# Editing a nanobody against ribosomal RNA methyltransferase E

Target sequence: MTPIYYTLPDNIVEDLLYLKDAEAHHARNVMRLKIGDPLMAVDGVGNAYNCMIEKSSKNELCCKIVSKVRNFGEPMCRITLAAGLSTGYKFDEVIQRCTELGVSRFIPMLTEKSKIKIENDNRIKTRLNRWSKVAAASMKQTRRSYLPVIEPIVDFQSALKMVRDIPGRIVFDPTYGKNGLDSISFSPEDKQTCLFIGPESGFSADEIKDAEEQGCHVVTLGKRVLRTENASPAAVAIIMNLFCELR

Starting nanobody sequence: QVQLVESGGGLVQTGGSLRLSCAASGRTYLVQVMGWFRQAPGKEREFVSSIIWFDGSTFYANSVKGRFTISRDNAKNTVYLQMNSLKAEDTAVYYCAAARYGYGRLSLEEKYAYWGQGTQVTVSS

Predicted structure:
């Protein structure tokens, strides 16, 4: 499959689209694209553009827009994933896999039972910068047109507040989830949901109580305890299937 | 919860150079973009330049391309605007600004949630 390129709306003026720096280098030097060649670019806000290269220079490709497709590669449903952080690159894998499955918004959490601590703001910033790069790369690789949002790292109560207007709010927990997802009645017209996946140790009793008081459904992913990096894509896949986005 | 402090403004002759700095403090992890706007007397505030923190991508208003360079120092949470070949029309109060999200149209003033108090740049002939 041919690569999809990414450019900000600021680089789209009338019927011209500009690829700059790394995107231009990849198109010109890696893919060997020339003037007159077609390419596709996305703007990260739901638009894809079929283009033809019109001018080429050292750090920039100027492309003529031939056509525009709205919501290219995007599901009709909108999934927010609020997931507990763990050590290593596990959250990078969550972003990559769950973007491929259709998630549009990630809320990284440090919850009461999280085993890691992030000691200072520079370490938080470094992680958010890395995850933003993973999200952009994953959008291009999976051929989507909406850049997934990476929210600041927050605690569970803050995450609940951030998503209070989302109608389908589901907490997956191996300890407090007694029934599976099939115990929940979904409104057919409500295709917006938020999924909460805890850290390895799950959520605290107080966190679960807070979620229930806010109207969240607390469910399980079955009898086996899943690692966070497996639970997240599994939960997303089940929800995407329920919304008929895997057919 | 993010504070922005500009420095480096002043008086300079046409053709001269100045370097503006903007130090961010507080919860700096809330922002993905930092940039500069300017406002000349009697005019609306206009976009000058911005940089996306996670990948270093830079954007410039047409009026400053080739003359101004935006850069960053991650360790100091500081963004710089190197202004060369200054013209009388560059006279303005320069504002540092920061946005939460690094997507969408970053030249739009409403994308920026945090603002500095501004620093005066005056270019005399």
């Amino acid at each position: 499959m041919t690569p999809i390129y990414y450019t900000l709306p600021d680089n789209i003026v009338e019927d011209l689209l500009y690829l700059k720096d790394a995107e231009a280098h990849h198109a010109r030097n890696v893919m060997r694209l020339k003037i007159g060649d077609p390419l596709m670019a996305v703007d990260g806000v739901g638009n894809a553009y079929n283009c033809m290269i019109e001018k080429s220079s050292k750090n920039e490709l100027c492309c003529k827009i031939v056509s525009k497709v709205r919501n290219f590669g995007e599901p009709m449903c909108r999934i927010t994933l609020a997931a507990g952080l763990s050590t290593g690159y596990k959250f990078d894998e969550v972003i990559q896999r769950c973007t491929e499955l259709g998630v549009s918004r990630f809320i990284p959490m440090l919850t009461e039972k999280s085993k890691i601590k992030i000691e200072n703001d520079n370490r938080i910033k470094t992680r958010l910068n890395r995850w933003s790069k993973v999200a952009a790369a994953s959008m291009k690789q999976t051929r989507r047109s909406y850049l997934p949002v990476i929210e600041p790292i927050v605690d569970f109560q803050s995450a609940l507040k951030m998503v209070r207007d989302i109608p389908g709010r589901i907490v997956f927990d191996p300890t407090y989830g007694k029934n599976g997802l099939d115990s929940i009645s979904f409104s057919p017209e409500d295709k917006q949901t938020c999924l909460f996946i805890g850290p390895e140790s799950g959520f605290s009793a107080d966190e679960i109580k807070d979620a229930e008081e806010q109207g969240c459904h607390v469910v399980t992913l079955g009898k086996r305890v899943l690692r966070t990096e497996n639970a997240s894509p599994a939960a997303v896949a089940i929800i995407m299937n329920l919304f008929c986005e895997l057919r | 919860q993010v504070q922005l402090v500009e420095s480096g403004g002043g008086l300079v002759q046409t053709g001269g150079s100045l370097r503006l700095s903007c130090a961010a403090s507080g919860r700096t992890y809330l922002v993905q973009v930092m940039g500069w706007f300017r406002q000349a007397p009697g005019k609306e505030r206009e976009f000058v330049s911005s940089i996306i923190w996670f990948d270093g991508s830079t954007f410039y208003a047409n009026s400053v391309k080739g003359r101004f360079t935006i850069s960053r120092d991650n360790a100091k949470n500081t963004v710089y605007l190197q202004m060369n070949s200054l013209k009388a029309e560059d006279t303005a109060v320069y504002y540092c600004a920061a946005a939460r999200y690094g997507y969408g149209r970053l030249s739009l003033e409403e994308k920026y949630a945090y603002w500095g108090q501004g620093t005066q740049v005056t270019v005399s002939s």

The target is ribosomal RNA small subunit methyltransferase E from an unclassified candidate division Zixibacteria organism, possibly just one domain. The site spans a helical face from D121 to A136, the stretch from L147 to P152, and a loop from L8 to I12.

All structures and outcomes here are computed, with no binding measured. Numbering is sequential along each chain. Edits are always in the binder, and the baseline is the best design so far.

## Round 1: Y29F

Would Y29F hurt the binder's grip on the target?

Result: Yes, it is predicted to weaken binding. Either ring at this CDR1 position rests against target D121, I124, K125, L128 and P152. The contacts do not explain the loss, though tyrosine's hydroxyl may suit the partly charged surroundings.

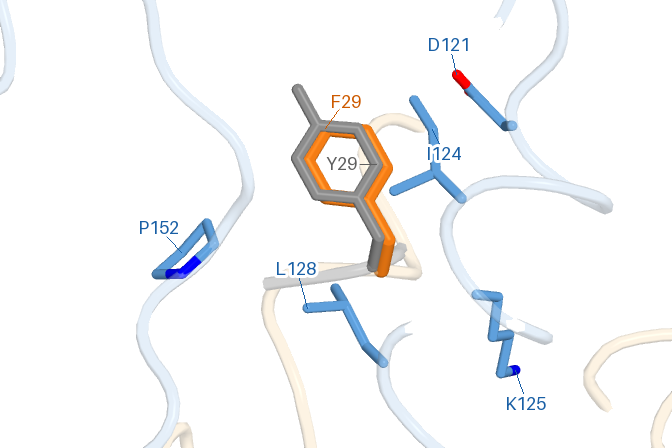
Y29F beside target D121, I124, K125, L128 and P152, with the old side chain gray, the new one orange and the target blue. Throughout, dashed lines are the polar contacts of just the one model drawn; the description keeps to bonds found in a majority of the models.

## Round 2: Y101I

Is complex formation favoured or disfavoured by Y101I?

Result: Strongly disfavoured, in the prediction. Y101 in CDR3 lies against target V149 and E151 and hydrogen-bonds to E151. Isoleucine has neither the ring nor the hydroxyl, which may be why the variant cannot be placed reliably.

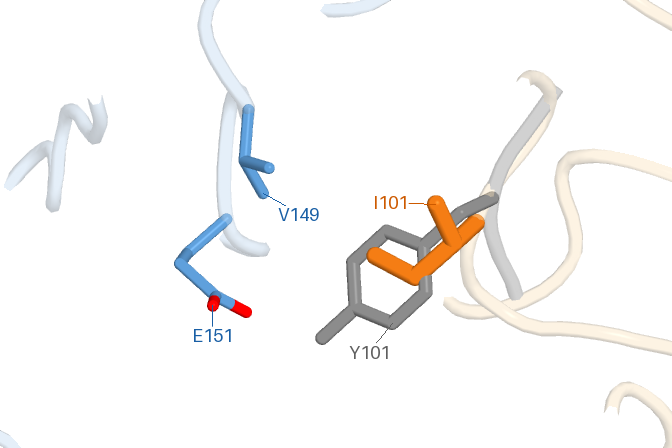
Y101I with target V149 and E151.

## Round 3: F54L

Does F54L give better affinity than the baseline has?

Result: No, predicted affinity is far poorer. F54 in CDR2 covers target N129, S132 and K133, and its backbone hydrogen-bonds to K133. The leucine variant has no dependable pose, suggesting that greasiness alone cannot replace a flat ring on this helix.

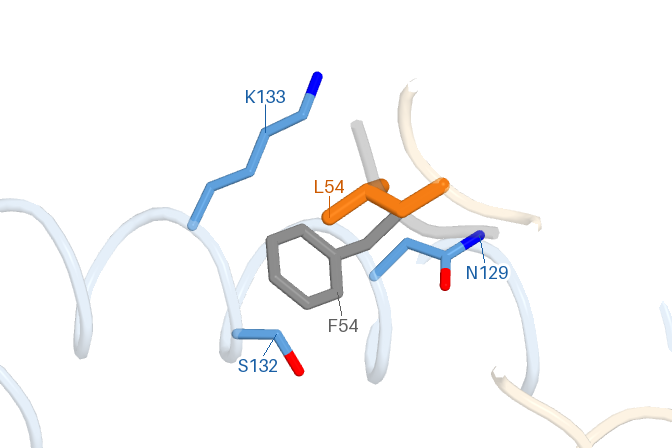
F54L with target N129, S132 and K133.

## Round 4: Y103M

Is Y103M beneficial, detrimental or neutral?

Result: Beneficial for predicted binding. In CDR3, tyrosine contacts target V149, while methionine also reaches Y146 and L147. A flexible, nonpolar chain probably follows this hydrophobic patch better than a rigid ring. Y103M joins the baseline.

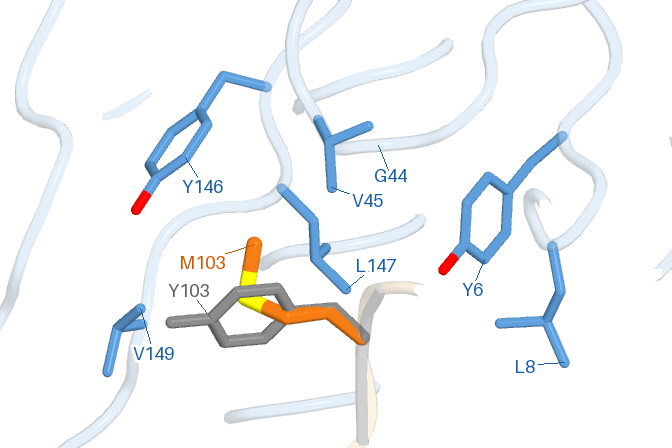
Y103M amid target residues including Y146, L147 and V149.

## Round 5: F54K + F59L + Y101L

How does F54K + F59L + Y101L bind compared with the baseline?

Result: Far more weakly in the model, with no clear placement. The binder gives up rings at 54 on the target helix, 59 beside target N11, and 101 on target V149 and E151. Rounds 2 and 3 make 54 and 101 suspects, but the effects cannot be separated.

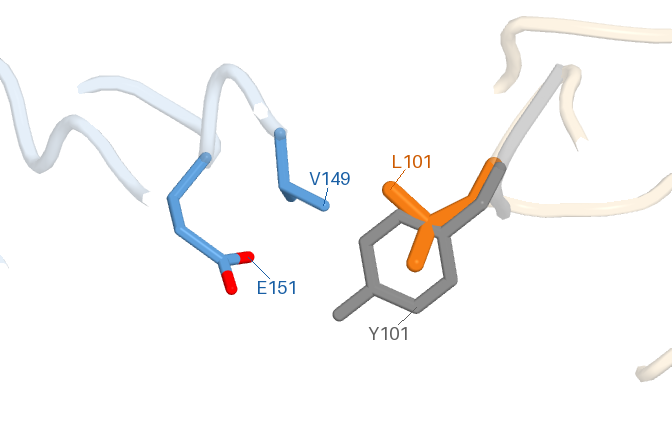
Y101L overlaid on the earlier pose, with target V149 and E151.

## Round 6: F59S

Would F59S hurt the binder's grip?

Result: No, it is predicted to improve it. The CDR2 ring sits against target N11, whereas serine only grazes target D10. Elsewhere, binder Q32 gains a hydrogen bond to target S132, and binder K65 a salt bridge to target E60. Shedding bulk may let the nanobody settle better. F59S is carried forward.

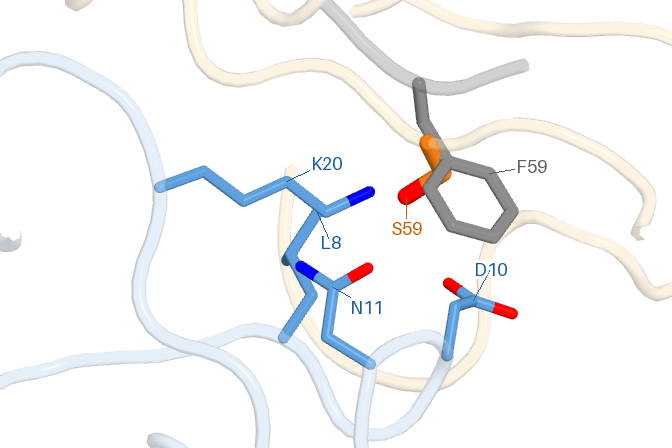
F59S with target L8, D10, N11 and K20.

## Round 7: R27I + L30I + G104K

Is complex formation favoured or disfavoured by R27I + L30I + G104K?

Result: Heavily disfavoured, as modelled, and the pose is uncertain. In the baseline, CDR1's R27 brushes target D121 and L30 leans on target P152. G104 in CDR3 skims target L8, P9, D10 and V45. Lysine could crowd that spot, although no edit is isolated.

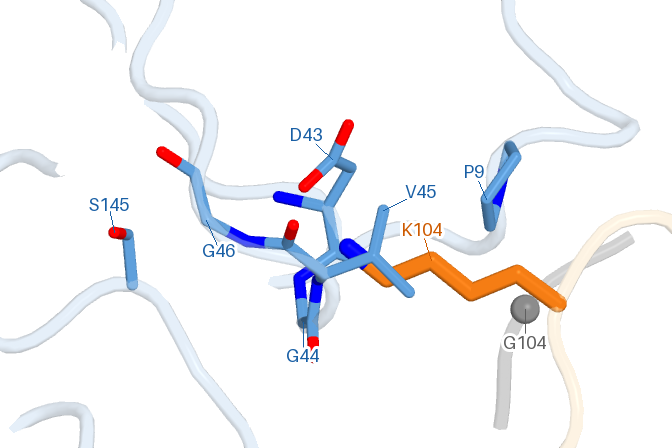
G104K overlaid on the earlier pose, near target P9, D43, G44 and V45.

## Round 8: R105G

Does R105G give better affinity than the baseline has?

Result: No, computed affinity is much poorer, without a trustworthy pose. R105 in CDR3 lies along target P9 and D10 and hydrogen-bonds to the P9 backbone. Glycine removes that side chain and probably loosens the loop.

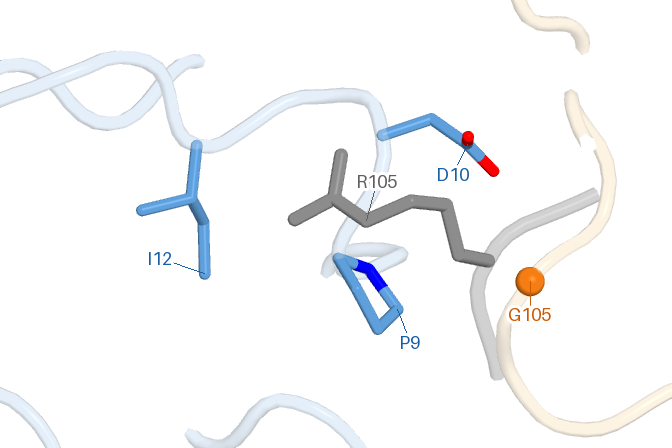
R105G overlaid on the earlier pose, with target P9, D10 and I12.

## Round 9: Q32R + G102P + E110S

Is Q32R + G102P + E110S beneficial, detrimental or neutral?

Result: Beneficial, by prediction. In CDR1, Q32R trades a hydrogen bond to target S132 for contact with target L128 and a hydrogen bond to the I150 backbone. Proline at 102 keeps glycine's light touch on target Y6 and L147, adds L8, and may stiffen CDR3. Position 110 makes no lasting contact either way, while binder F54 now reaches target A136. All three edits enter the baseline, with no way to divide the credit.

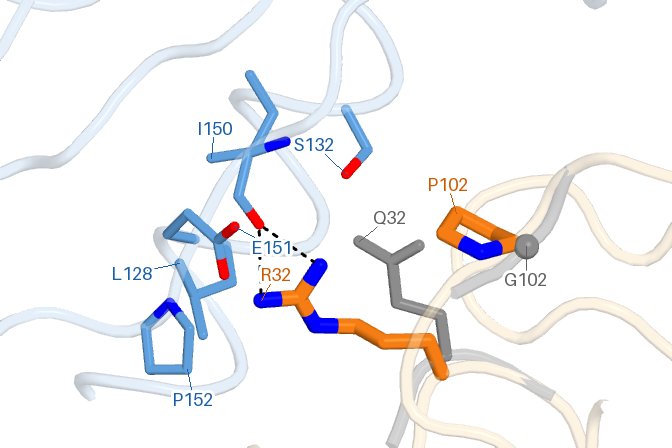
Q32R + G102P with target L128, S132, I150, E151 and P152.

## Round 10: T28S + W53Y + T58D

How does T28S + W53Y + T58D bind compared with the baseline?

Result: It is predicted to bind far more weakly, and its position is unresolved. Binder T28 is only loosely against target N122 and K125, as is T58 against target N11, K20 and D21. W53 in CDR2 rests on target K125. A smaller ring there, or a new acid near D21, could be responsible.

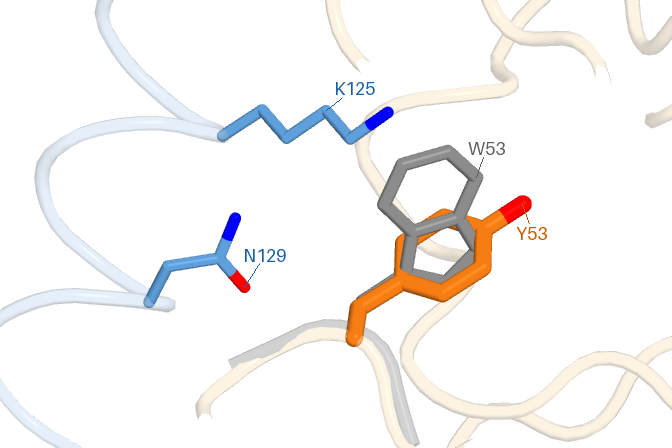
W53Y overlaid on the earlier pose, with target K125 and N129.

## Round 11: P102Y

Would P102Y hurt the binder's grip?

Result: Yes, predicted binding weakens sharply. Tyrosine replaces proline's faint contacts with packing on target L147 and hydrogen bonds to the backbone of target P148 and I150. These gains do not explain the outcome. Since glycine and proline both fit, the larger residue may distort CDR3.

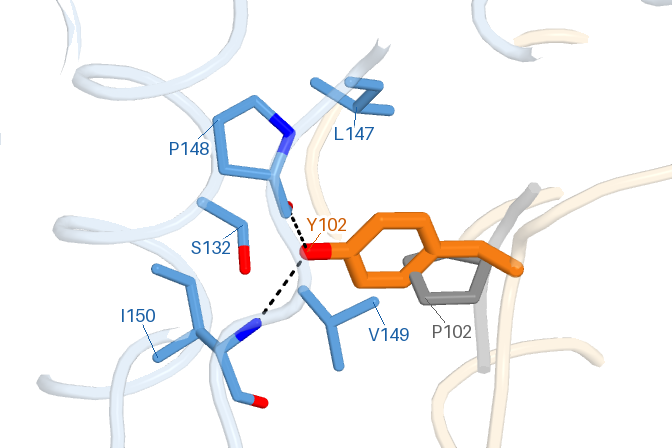
P102Y with target S132 and L147 through I150.

## Round 12: Y29G + I52T + R100F

Is complex formation favoured or disfavoured by Y29G + I52T + R100F?

Result: Strongly disfavoured in the model, with no convincing arrangement. Binder Y29 loses the ring that spans the target helix and P152. I52, on target L8, turns smaller and more polar, and R100, just grazing target P152, turns aromatic. Lost packing is a plausible cause, though no single edit can be blamed.

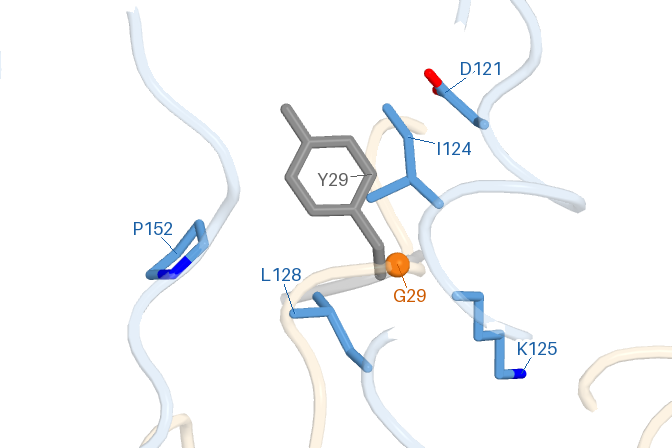
Y29G overlaid on the earlier pose, with target D121, I124, K125, L128 and P152.

## Round 13: I52N + R105K + L106R

Does I52N + R105K + L106R give better affinity than the baseline has?

Result: No, expected affinity is far poorer, and no reliable pose emerges. Binder I52 and L106 both contact target L8, and L106's backbone bonds to target D10. Polar replacements probably suit that leucine badly. Lysine at 105 keeps the charge but may not reproduce arginine's bond to target P9. These remain untested separately.

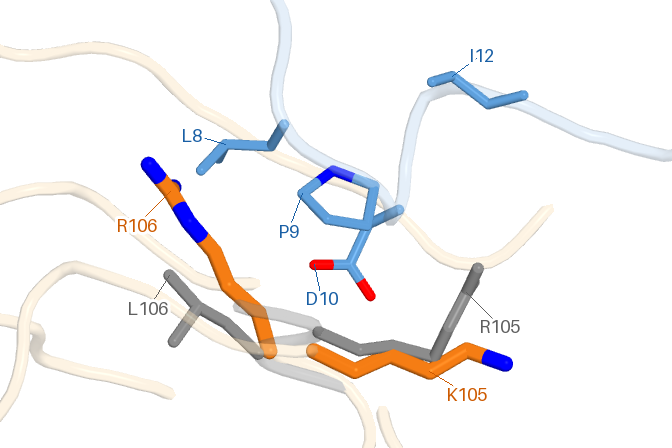
R105K + L106R overlaid on the earlier pose, with target L8, P9, D10 and I12.

## Round 14: G104E

Is G104E beneficial, detrimental or neutral?

Result: Very detrimental to predicted binding, leaving the pose in doubt. Glycine sits close to target L8, P9, D10 and V45. Glutamate might be repelled by D10, but the lysine variant in round 7 also fares badly, so lack of room is a simpler inference.

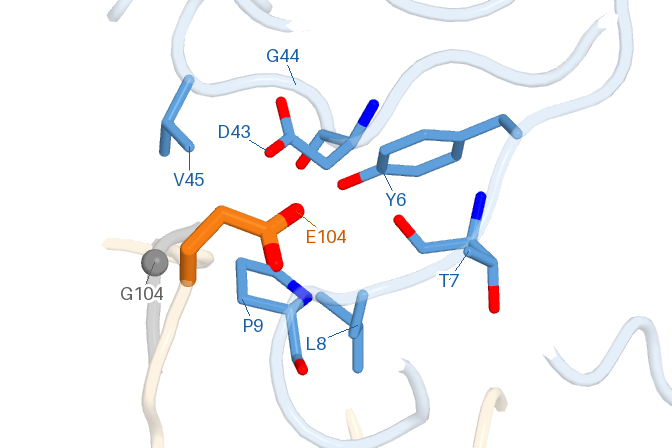
G104E overlaid on the earlier pose, near target Y6 through P9 and D43 through V45.

## Round 15: S107P

How does S107P bind compared with the baseline?

Result: Much more weakly, as computed, with no settled placement. S107 in CDR3 hydrogen-bonds to target D10 through both backbone and side chain. Proline lacks a backbone NH and a hydroxyl, so it presumably cannot hold the aspartate.

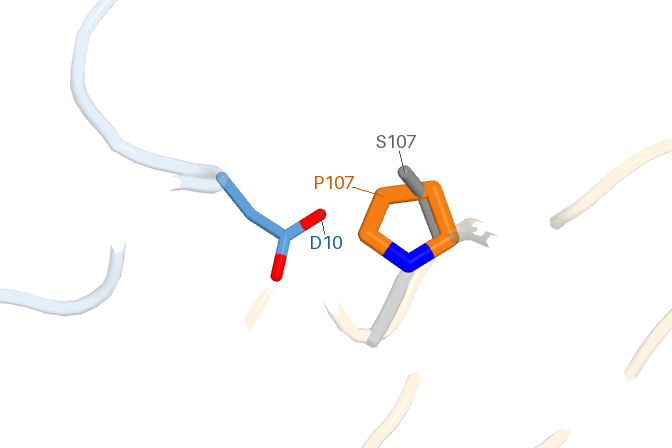
S107P overlaid on the earlier pose, with target D10.

## Round 16: T28D + F54Y + R105Y

Would T28D + F54Y + R105Y hurt the binder's grip?

Result: Yes, predicted binding drops steeply and the pose is unreliable. The edits put an acid near target N122 and K125, add a hydroxyl to the ring covering target N129, S132, K133 and A136, and remove the arginine bonded to target P9. That last loss echoes round 8, but the other edits may contribute.

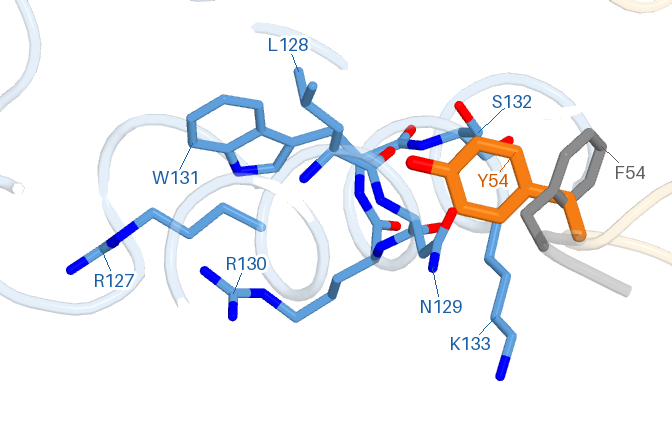
F54Y overlaid on the earlier pose, with target R127 through K133.

## Round 17: L30G + R32Q + M103Y

Is complex formation favoured or disfavoured by L30G + R32Q + M103Y?

Result: Strongly disfavoured by the model, which cannot place the binder with confidence. L30G removes the side chain on target P152. The two reversions give up arginine's hold on target L128 and I150, and methionine's fit against L147 and V149. The drop agrees with round 4, though its size cannot be assigned to one edit.

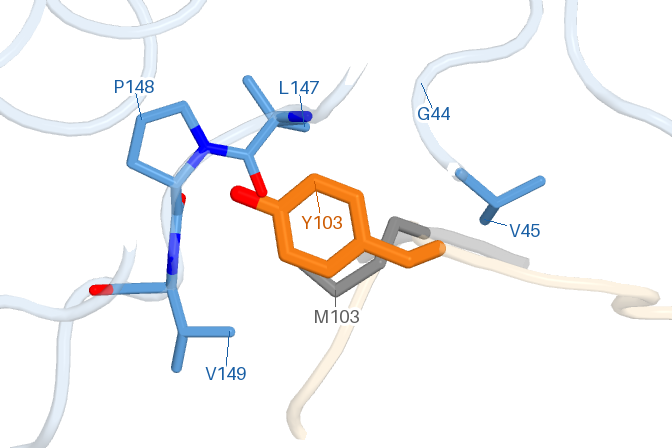
M103Y overlaid on the earlier pose, with target G44, V45 and L147 through V149.

## The best design

The round 9 design, carrying Q32R + F59S + G102P + M at 103 (Y103M) + E110S, is the best overall. It is predicted to bind far better than the start, with a confidently modelled interface.

Final sequence: QVQLVESGGGLVQTGGSLRLSCAASGRTYLVRVMGWFRQAPGKEREFVSSIIWFDGSTSYANSVKGRFTISRDNAKNTVYLQMNSLKAEDTAVYYCAAARYPMGRLSLESKYAYWGQGTQVTVSS

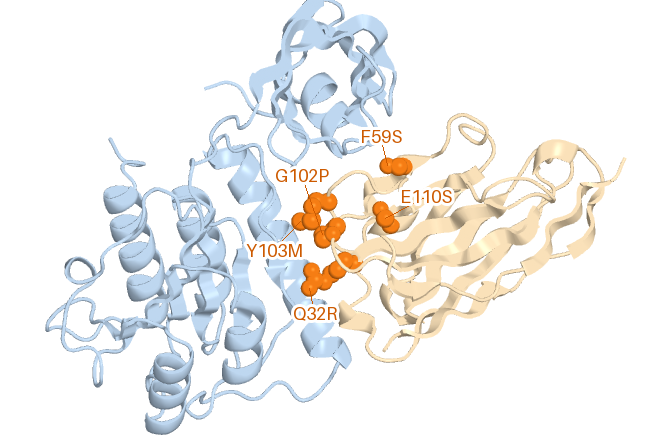
The final complex, with the target pale blue, the binder pale orange and side chains that differ from the start as orange spheres.

## What this target wants

On the target helix, the predictions favour tyrosine at binder position 29 and phenylalanine at 54, with W53 and N77 meeting target K125. Along target L147 to P152, they favour tyrosine at 101 for bonding to E151 and flexible, nonpolar methionine at 103. L30 and R32 also contact this stretch, though neither is tested alone.

At the target's L8 to D10 loop, the preferred design supplies arginine at 105, serine at 107, and hydrophobic I52 and L106, the latter pair tested only alongside other edits.

The predictions also favour compact residues: serine at 59, proline at 102 and glycine at 104. They argue against aliphatic replacements at 54 or 101, tyrosine at 102, a long charged side chain at 104, and edits that remove the hydrogen bonds to target P9 and D10.